A binder for this site has to cover hydrophobic side chains displayed on β-strands without stranding the polar groups and charges that lie among them. The target is a putative pyridoxamine 5'-phosphate oxidase domain-containing protein from Actinomycetota, and the binder is an 89-residue miniprotein that meets it with strands, a helix and loops.

Target sequence: MSVKVTSGDLKKRLDEYGNSAFVVTVDAGFKIKVVNSSIFLEGAFLICTPGQGTLSNLKHNRSVTLIFQPHTEGGFSMIIDGDGEVLDPEEGTIKISFINGVLHRPA

Starting binder: DLLLDFDNARVLYYLESEDDDGDGTYYLAIVKYKPKFDPKYPYHLAIIDSNSGAYVRIASFSSLDDLLEFVKEKLNISLDNFEKVDYDD

Predicted starting complex, target first:
């Protein structure tokens, strides 16, 4: 069961889910990197500092998946797809342009 | 955080995260529940903390094919990228 999340919903959904998410990226060899990071909404963009390994993956594949765990047992996870761009290479900061979002029931 | 119920679920496939420097190592796991415990959506996608065994259920599916379609769409990876868990028969 899934519920669409739009870009207009982002502030509301971040208030509901909190600002901690798994940041998932993929390298050239299709190996994943998962980092838990704080996510901040700044204007139309999602900002986080996931670290150098994630920034390295973005050079190959811009796709970023954010996974917010359910805030209640039996609740929905929130999954956001976006395009990531390096904002600050020294600090390891990226900005994420929203593409798509869904709420998924995990079980 | 939840702990995986090994009596009622089996990890079929997993991918290890490459982040060795973080607070923990994570797996992306494909988990199947026994039919009697989740007869409608027995295939689960989860992120598992390798140190504690705690996991976050991401999504559930009625078939492995539906799960794999989701993973391909969201992460651009296929079953060939996962490690298969071998169970003795």
């Amino acid at each position: 069961m899934s519920v669409k999340v739009t870009s207009g919903d982002l502030k509301k959904r971040l208030d509901e889910y909190g600002n901690s998410a798994f940041v998932v990226t993929v390298d050239a060899g299709f190996k994943i990197k998962v980092v838990n990071s704080s996510i901040f909404l700044e204007g139309a963009f999602l900002i986080c500092t996931p670290g150098q390994g994630t920034l390295s993956n973005l050079k190959h594949n811009r796709s970023v998946t954010l996974i917010f765990q359910p805030h209640t047992e039996g609740g929905f996870s929130m999954i956001i797809d976006g395009d990531g761009e390096v904002l600050d290479p020294e600090e390891g900061t990226i900005k994420i342009s929203f593409i798509n979002g869904v709420l998924h029931r995990p079980a | 955080d939840l702990l995986l119920d090994f009596d009622n679920a089996r990890v079929l496939y997993y991918l290890e995260s490459e982040d060795d420097d973080g607070d923990g190592t994570y797996y992306l796991a494909i988990v199947k529940y026994k039919p009697k415990f989740d007869p409608k959506y027995p295939y689960h996608l989860a992120i598992i903390d390798s140190n504690s065994g705690a996991y976050v259920r991401i999504a559930s599916f009625s078939s492995l094919d539906d799960l794999l379609e989701f993973v391909k769409e969201k992460l651009n990876i296929s079953l060939d990228n996962f490690e298969k868990v071998d169970y003795d028969d």

Every structure and every verdict on binding here comes from computation, not experiment. Each variant is built on and compared with the incumbent, the best design so far.

## Variant 1: Leu15

Leu15, on the binder's first strand, packs against target Ile32. What does L15Q do?

Prediction: The mutation is predicted to boost binding, and it joins the incumbent. Gln15 still touches Ile32, while binder Asn81 gains hydrogen bonds to the backbone of target Gly29 and Phe30. The local packing alone does not explain the gain.

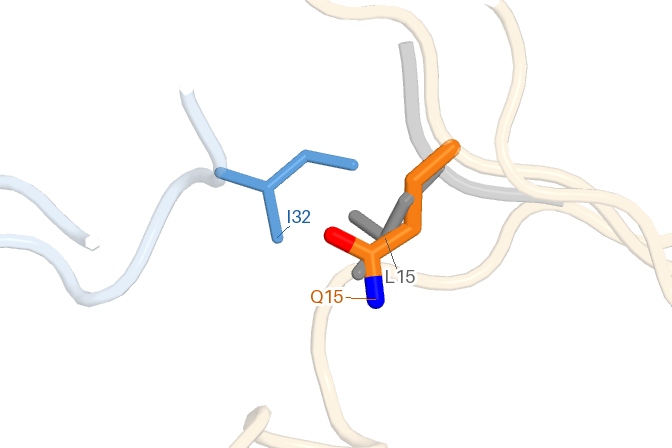
L15Q beside target Ile32, with the old side chain gray, the new one orange and target residues blue. These views use one predicted model apiece and draw its polar contacts as dashes; the text goes by what most predictions agree on, which may be fewer bonds.

## Variant 2: Tyr26

Tyr26, on the binder's second strand, lies against target Phe22 and Val34. How does Y26T fare?

Prediction: It ranks far lower. Thr26 touches Val34 but loses Phe22, probably because it is too short to span both.

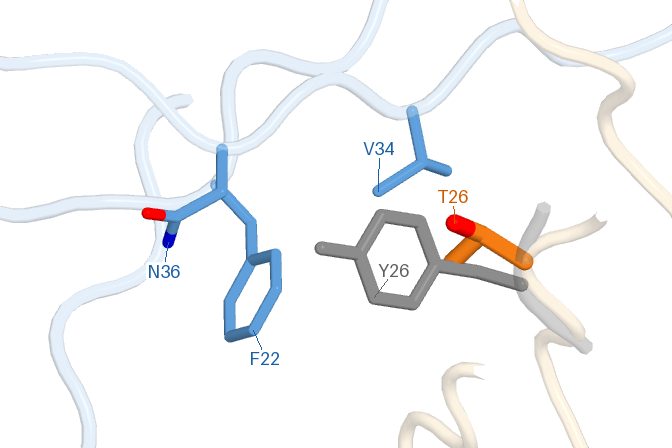
Y26T with target Phe22, Val34 and Asn36.

## Variant 3: Tyr26

Y26L puts an aliphatic side chain where the binder's ring meets target Phe22 and Val34. What follows?

Prediction: The calculation disfavors it, though less than threonine. Leu26 touches both partners, which suggests that reach helps but a flat aromatic ring covers this patch better.

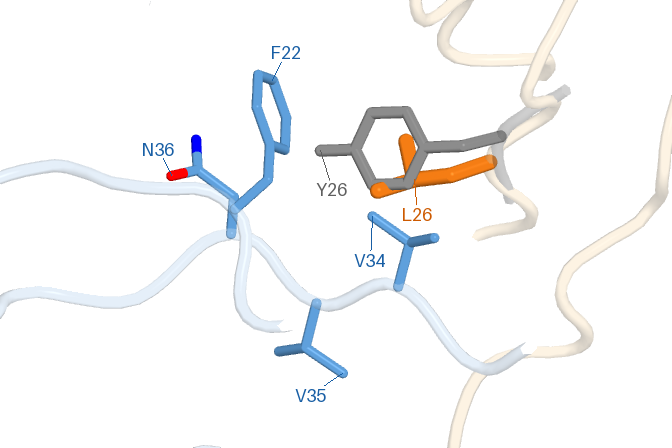
Y26L with target Phe22, Val34, Val35 and Asn36.

## Variant 4: Arg57

Arg57, on the binder's fourth strand, touches target Pro106. What comes of reversing its charge with R57D?

Prediction: This variant ranks higher and becomes the incumbent. Asp57 keeps the proline contact, binder His44 meets target Ala107, and binder Ser60 bonds to the backbone of target Arg105. A negative charge may suit the neighborhood of that arginine, although no salt bridge appears.

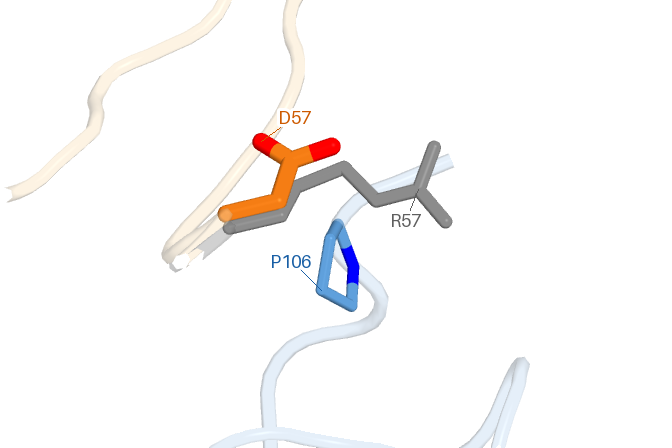
R57D beside target Pro106.

## Variant 5: Ser60

Binder Ser60, on the fourth strand, hydrogen-bonds to the backbone of target Arg105 and Pro106. What is the effect of S60K?

Prediction: The ranking is about level, so serine stays. Lys60 rests on Pro106 without those bonds. New packing elsewhere, including binder Phe70 on target His104, may compensate.

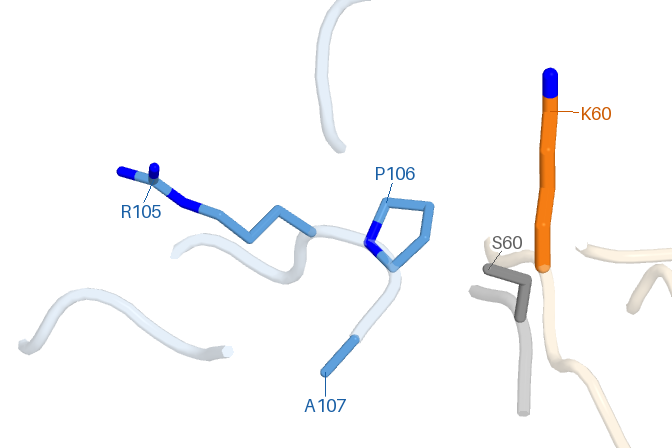
S60K with target Arg105, Pro106 and Ala107.

## Variant 6: Ile58

Binder Ile58, also on the fourth strand, packs on target Ile67, and its backbone bonds to target Ser77. How does the smaller side chain of I58V compare?

Prediction: Computed binding hardly moves, and isoleucine is retained. Val58 preserves both interactions and touches target Ile79, so the missing carbon seems dispensable.

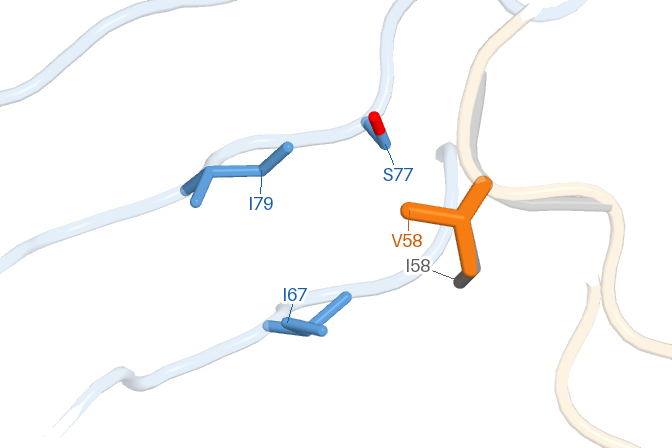
I58V with target Ile67, Ser77 and Ile79.

## Variant 7: Tyr26

What happens when Y26V replaces the binder's ring on target Phe22 and Val34 with a small hydrophobic group?

Prediction: The mutation is predicted to diminish binding sharply. Like threonine, Val26 reaches only Val34. The shared result points to insufficient size more than to threonine's hydroxyl.

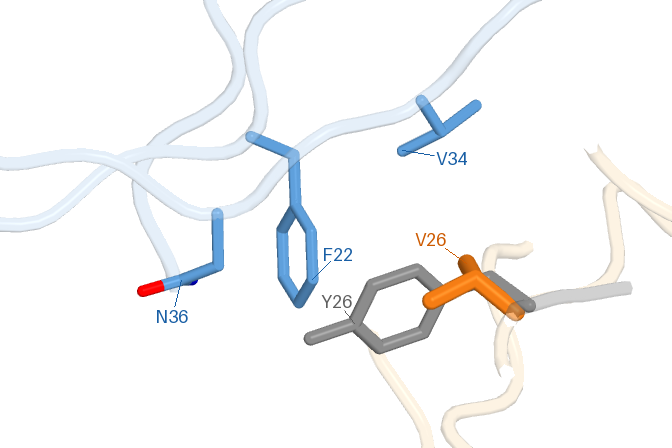
Y26V with target Phe22, Val34 and Asn36.

## Variant 8: Asn81

In the incumbent, the binder's loop residue Asn81 only grazes target Gly29 and Phe30. What does N81E change?

Prediction: The calculation has no real preference, and the incumbent stands. Glu81 settles against Phe30, but this peripheral contact apparently adds little.

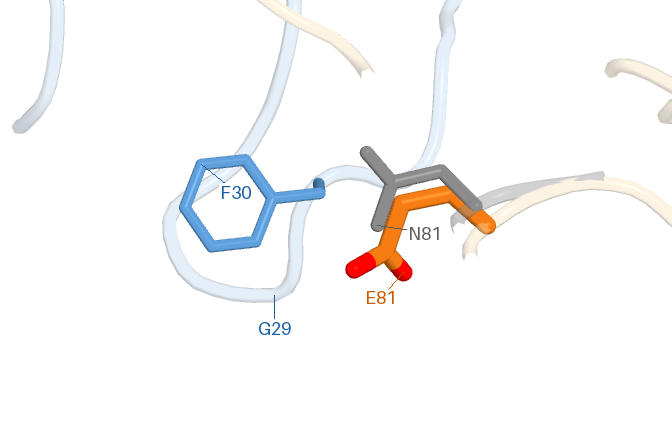
N81E near target Gly29 and Phe30.

## Variant 9: Ile58

Binder Ile58 combines packing on target Ile67 with a backbone bond to target Ser77. Where does I58M rank?

Prediction: It ranks lower. Met58 still touches Ile67, but the bond to Ser77 passes to binder Asp57, and binder Ser60 loses its bonds to target Arg105 and Pro106. The flexible side chain may let the strand slip.

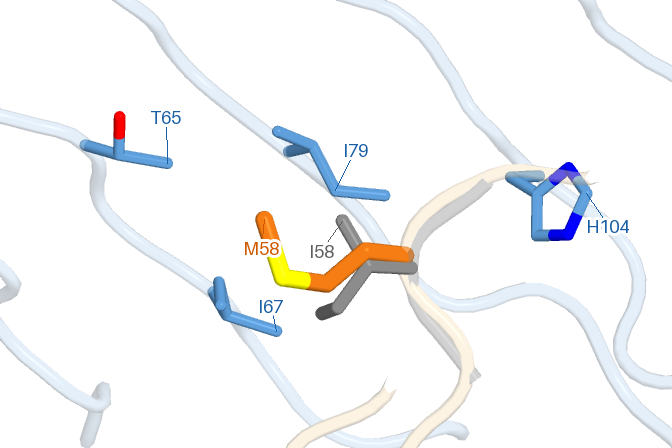
I58M with target Thr65, Ile67, Ile79 and His104, the old binder laid onto the new pose.

## Variant 10: Gln15

Binder Gln15 now packs on target Lys31 and Ile32 and hydrogen-bonds to the Ile32 backbone. What does the reversion Q15L do?

Prediction: The calculation strongly disfavors it. Leu15 keeps only the packing on Ile32. Together with the first variant, this suggests that the target's backbone here wants a polar partner, which leucine's side chain cannot be.

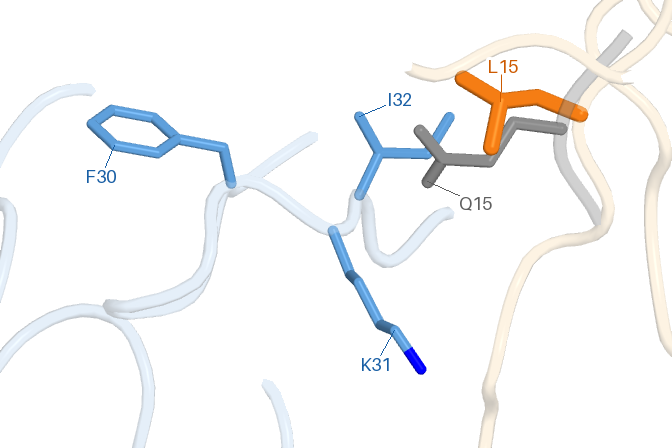
Q15L with target Phe30, Lys31 and Ile32.

## Variant 11: Ser17

Ser17, on the binder's first strand, touches target Lys33 and Val34 and bonds to the Val34 backbone. How does S17W affect the interface?

Prediction: Binding is predicted to diminish greatly. Trp17 keeps these interactions and adds target Ile32, but binder Tyr26 loses both Phe22 and Val34. The bulky indole probably crowds the tyrosine off its patch.

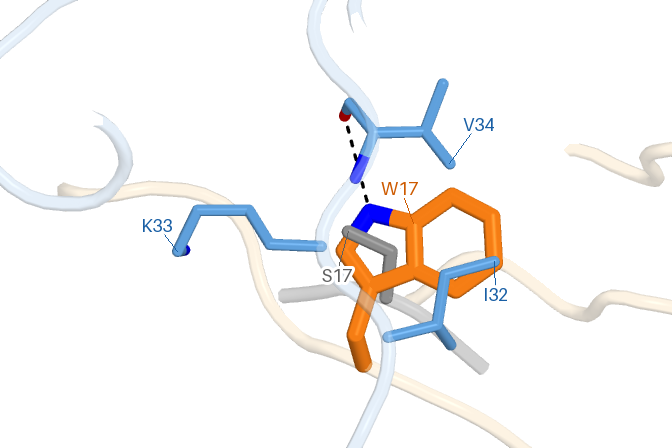
S17W with target Ile32, Lys33 and Val34.

## Variant 12: Ser60

S60L places a hydrophobic group where the binder's serine bonds to the backbone of target Arg105 and Pro106. What results?

Prediction: The variant ranks lower. Leu60 packs on Pro106 without the hydrogen bonds. Lysine loses them too at no clear cost, so the trouble may be a branched, nonpolar group in a polar setting.

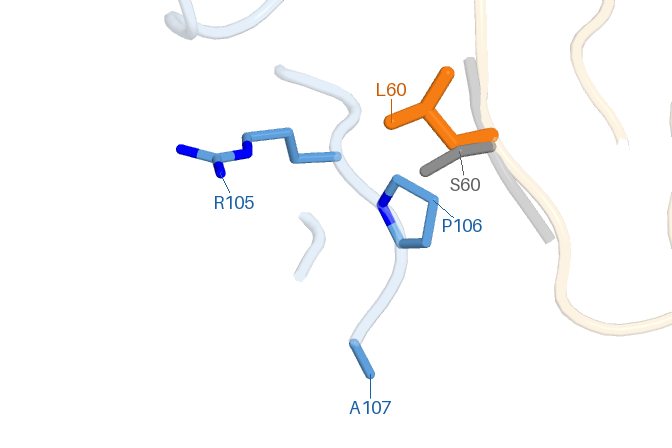
S60L with target Arg105, Pro106 and Ala107.

## Variant 13: Lys74

Lys74, on the binder's helix, forms a salt bridge with target Asp81, packs on target Ile79 and bonds through its backbone to target Thr65. What does K74E do?

Prediction: The rank is essentially unchanged, and lysine stays. Glu74 sits near the like-charged Asp81 but hydrogen-bonds to target Asn100, while binder Leu75 takes over the bond to Thr65. These gains may offset the lost bridge.

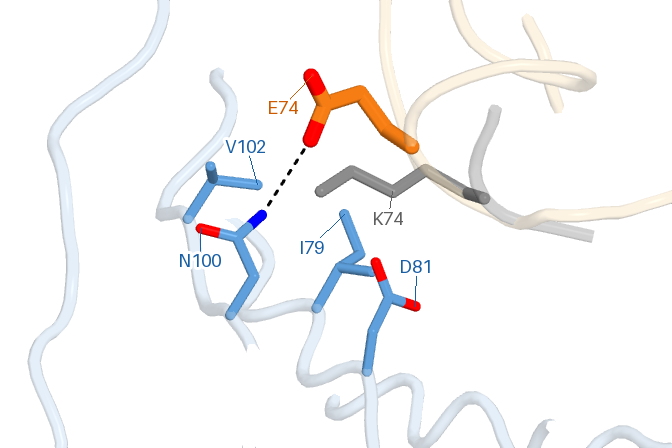
K74E with target Ile79, Asp81, Asn100 and Val102.

## Variant 14: Ser17

Binder Ser17 sits against target Lys33 and Val34, bonded to the latter's backbone. How does S17Y compare?

Prediction: It is heavily disfavored by the calculation. Tyr17 packs on target Ile32 and Val34 without the bond, and binder Tyr26 again loses both partners. That displacement, common to both large rings, is the likelier cause.

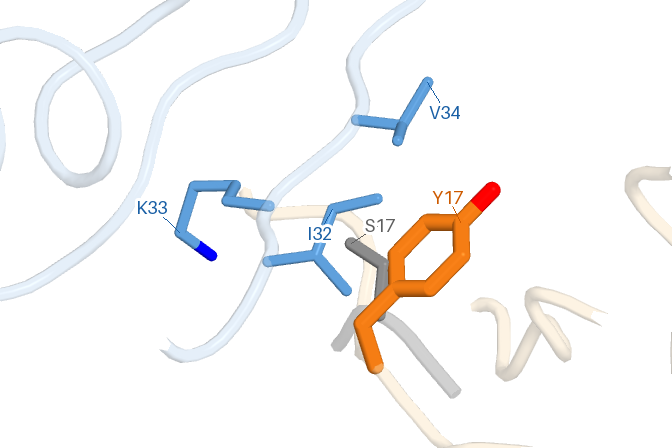
S17Y with target Ile32, Lys33 and Val34.

## Variant 15: His44

His44, on the binder's third strand, rests on target Ala107. What follows from H44D?

Prediction: Little changes in computed binding, and the mutation is not kept. Asp44 has no persistent target contact, suggesting that this touch at the target's chain end matters little.

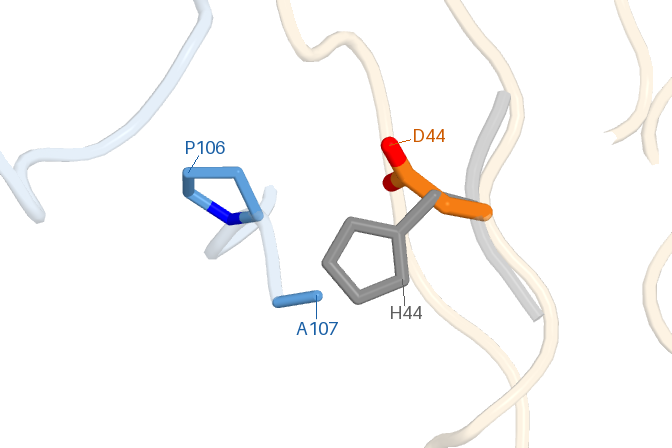
H44D near target Pro106 and Ala107.

## Variant 16: Ile58

I58F brings a ring to the binder position that packs on target Ile67 and bonds to target Ser77. How does it fare?

Prediction: It roughly ties with the incumbent, which is retained. Like valine, Phe58 touches target Ile67 and Ile79 and preserves the backbone bond. Size seems flexible provided the strand stays in place.

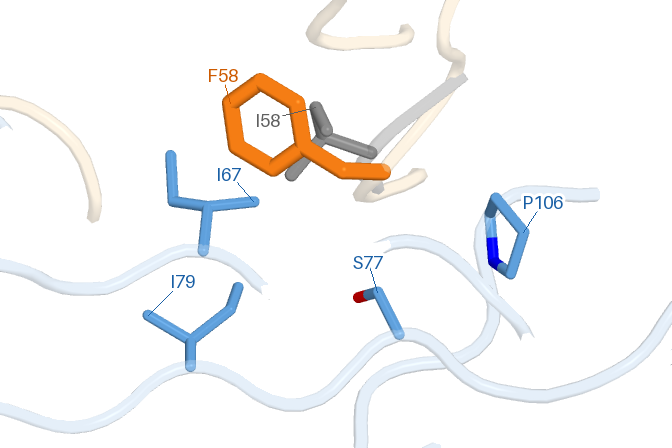
I58F with target Ile67, Ser77, Ile79 and Pro106.

## Variant 17: Leu28

Leu28, on the binder's second strand, packs against target Ile32. What is the effect of L28Q?

Prediction: The variant ranks far lower. The calculation cannot place it on the target reliably, so no new contacts can be read. An amide may disrupt hydrophobic packing at the interface or within the binder itself.

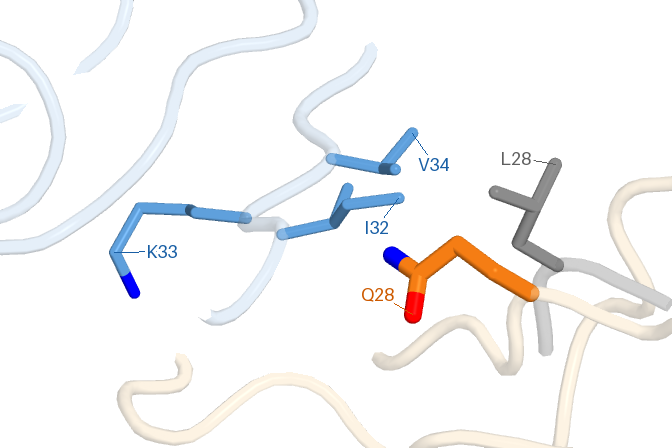
L28Q with target Ile32, Lys33 and Val34.

## Variant 18: Val56, Asn76 and Asn81

Val56, on the binder's fourth strand, packs on target Phe22 and Gln69. In the binder's loop, Asn76 brushes target Phe30 and Asn61, and Asn81 brushes target Gly29 and Phe30. What do V56S, N76Q and N81H do together?

Prediction: The calculation favors the combination, and all three enter the incumbent. Ser56 keeps only Phe22, Gln76 hydrogen-bonds to target Asn61 and Ser63, and His81 packs on Phe30. Longer polar reach and ring packing could both help, but no single mutation can be credited.

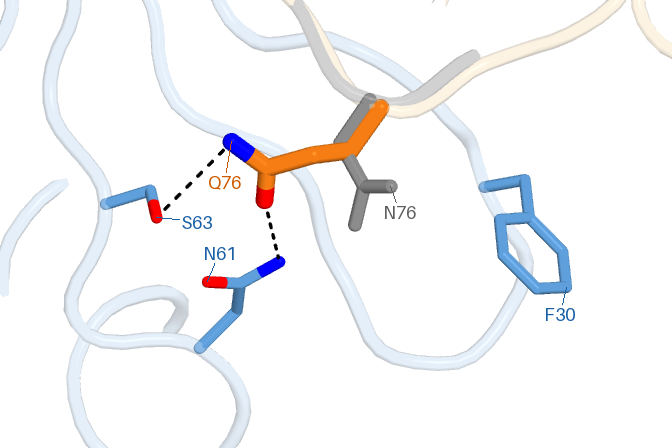
N76Q with target Phe30, Asn61 and Ser63.

## Variant 19: Ile58

What happens when I58Q puts an amide where the binder packs on target Ile67 and bonds to target Ser77?

Prediction: A large drop in binding is predicted. Gln58 touches Ile67 and hydrogen-bonds to target Gln69 but, like methionine, loses the backbone bond to Ser77. Polarity on a hydrophobic patch probably compounds that loss.

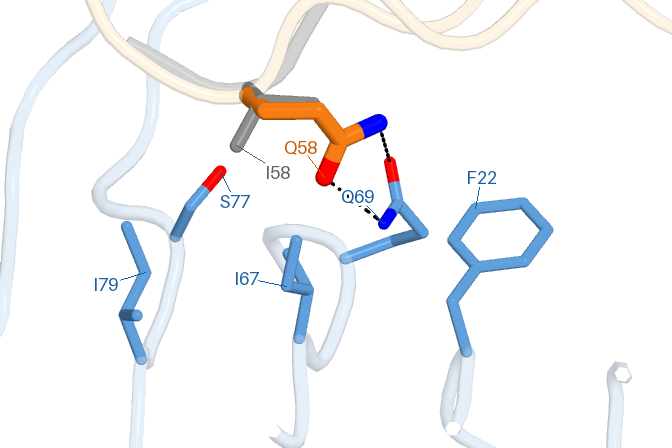
I58Q with target Phe22, Ile67, Gln69, Ser77 and Ile79.

## What the target wants

The best design is variant 18, carrying L15Q, V56S, R57D, N76Q and N81H. It ranks far higher than the start, and its predicted interface is confident.

Final binder: DLLLDFDNARVLYYQESEDDDGDGTYYLAIVKYKPKFDPKYPYHLAIIDSNSGAYSDIASFSSLDDLLEFVKEKLQISLDHFEKVDYDD

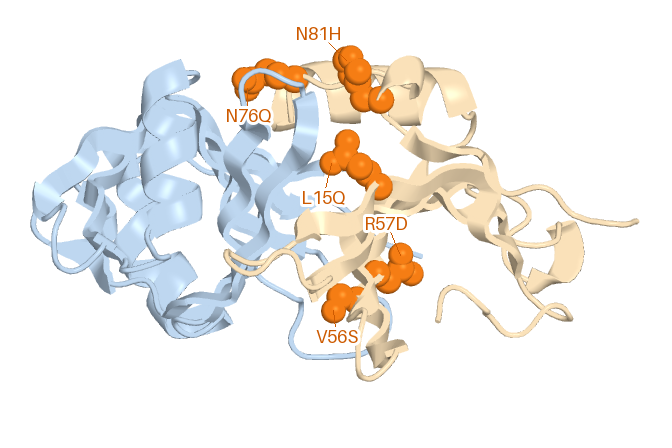
The final complex, with the target pale blue, the binder pale orange and side chains that differ from the start as orange spheres.

The predictions favor a hydrophobic center with polar partners for the target's exposed backbone. The binder's first two strands carry much of the interface: Tyr26 spans target Phe22 and Val34, Leu28 covers target Ile32, a small Ser17 leaves room for the tyrosine, and Gln15 bonds to the backbone of target Phe30 and Ile32.

On the binder's fourth strand, the calculation prefers isoleucine, valine or phenylalanine at 58, each covering target Ile67 while keeping the bond to target Ser77. It favors aspartate over arginine at 57, and serine or lysine over leucine at 60. Binder Ser56, Gln76 and His81 are supported only as a group, while positions 44 and 74 tolerate the acidic residues tried.

The changes to avoid, by these predictions, are shrinking binder Tyr26, placing a large ring at 17, returning leucine to 15, putting glutamine at 28 or 58, and using methionine at 58.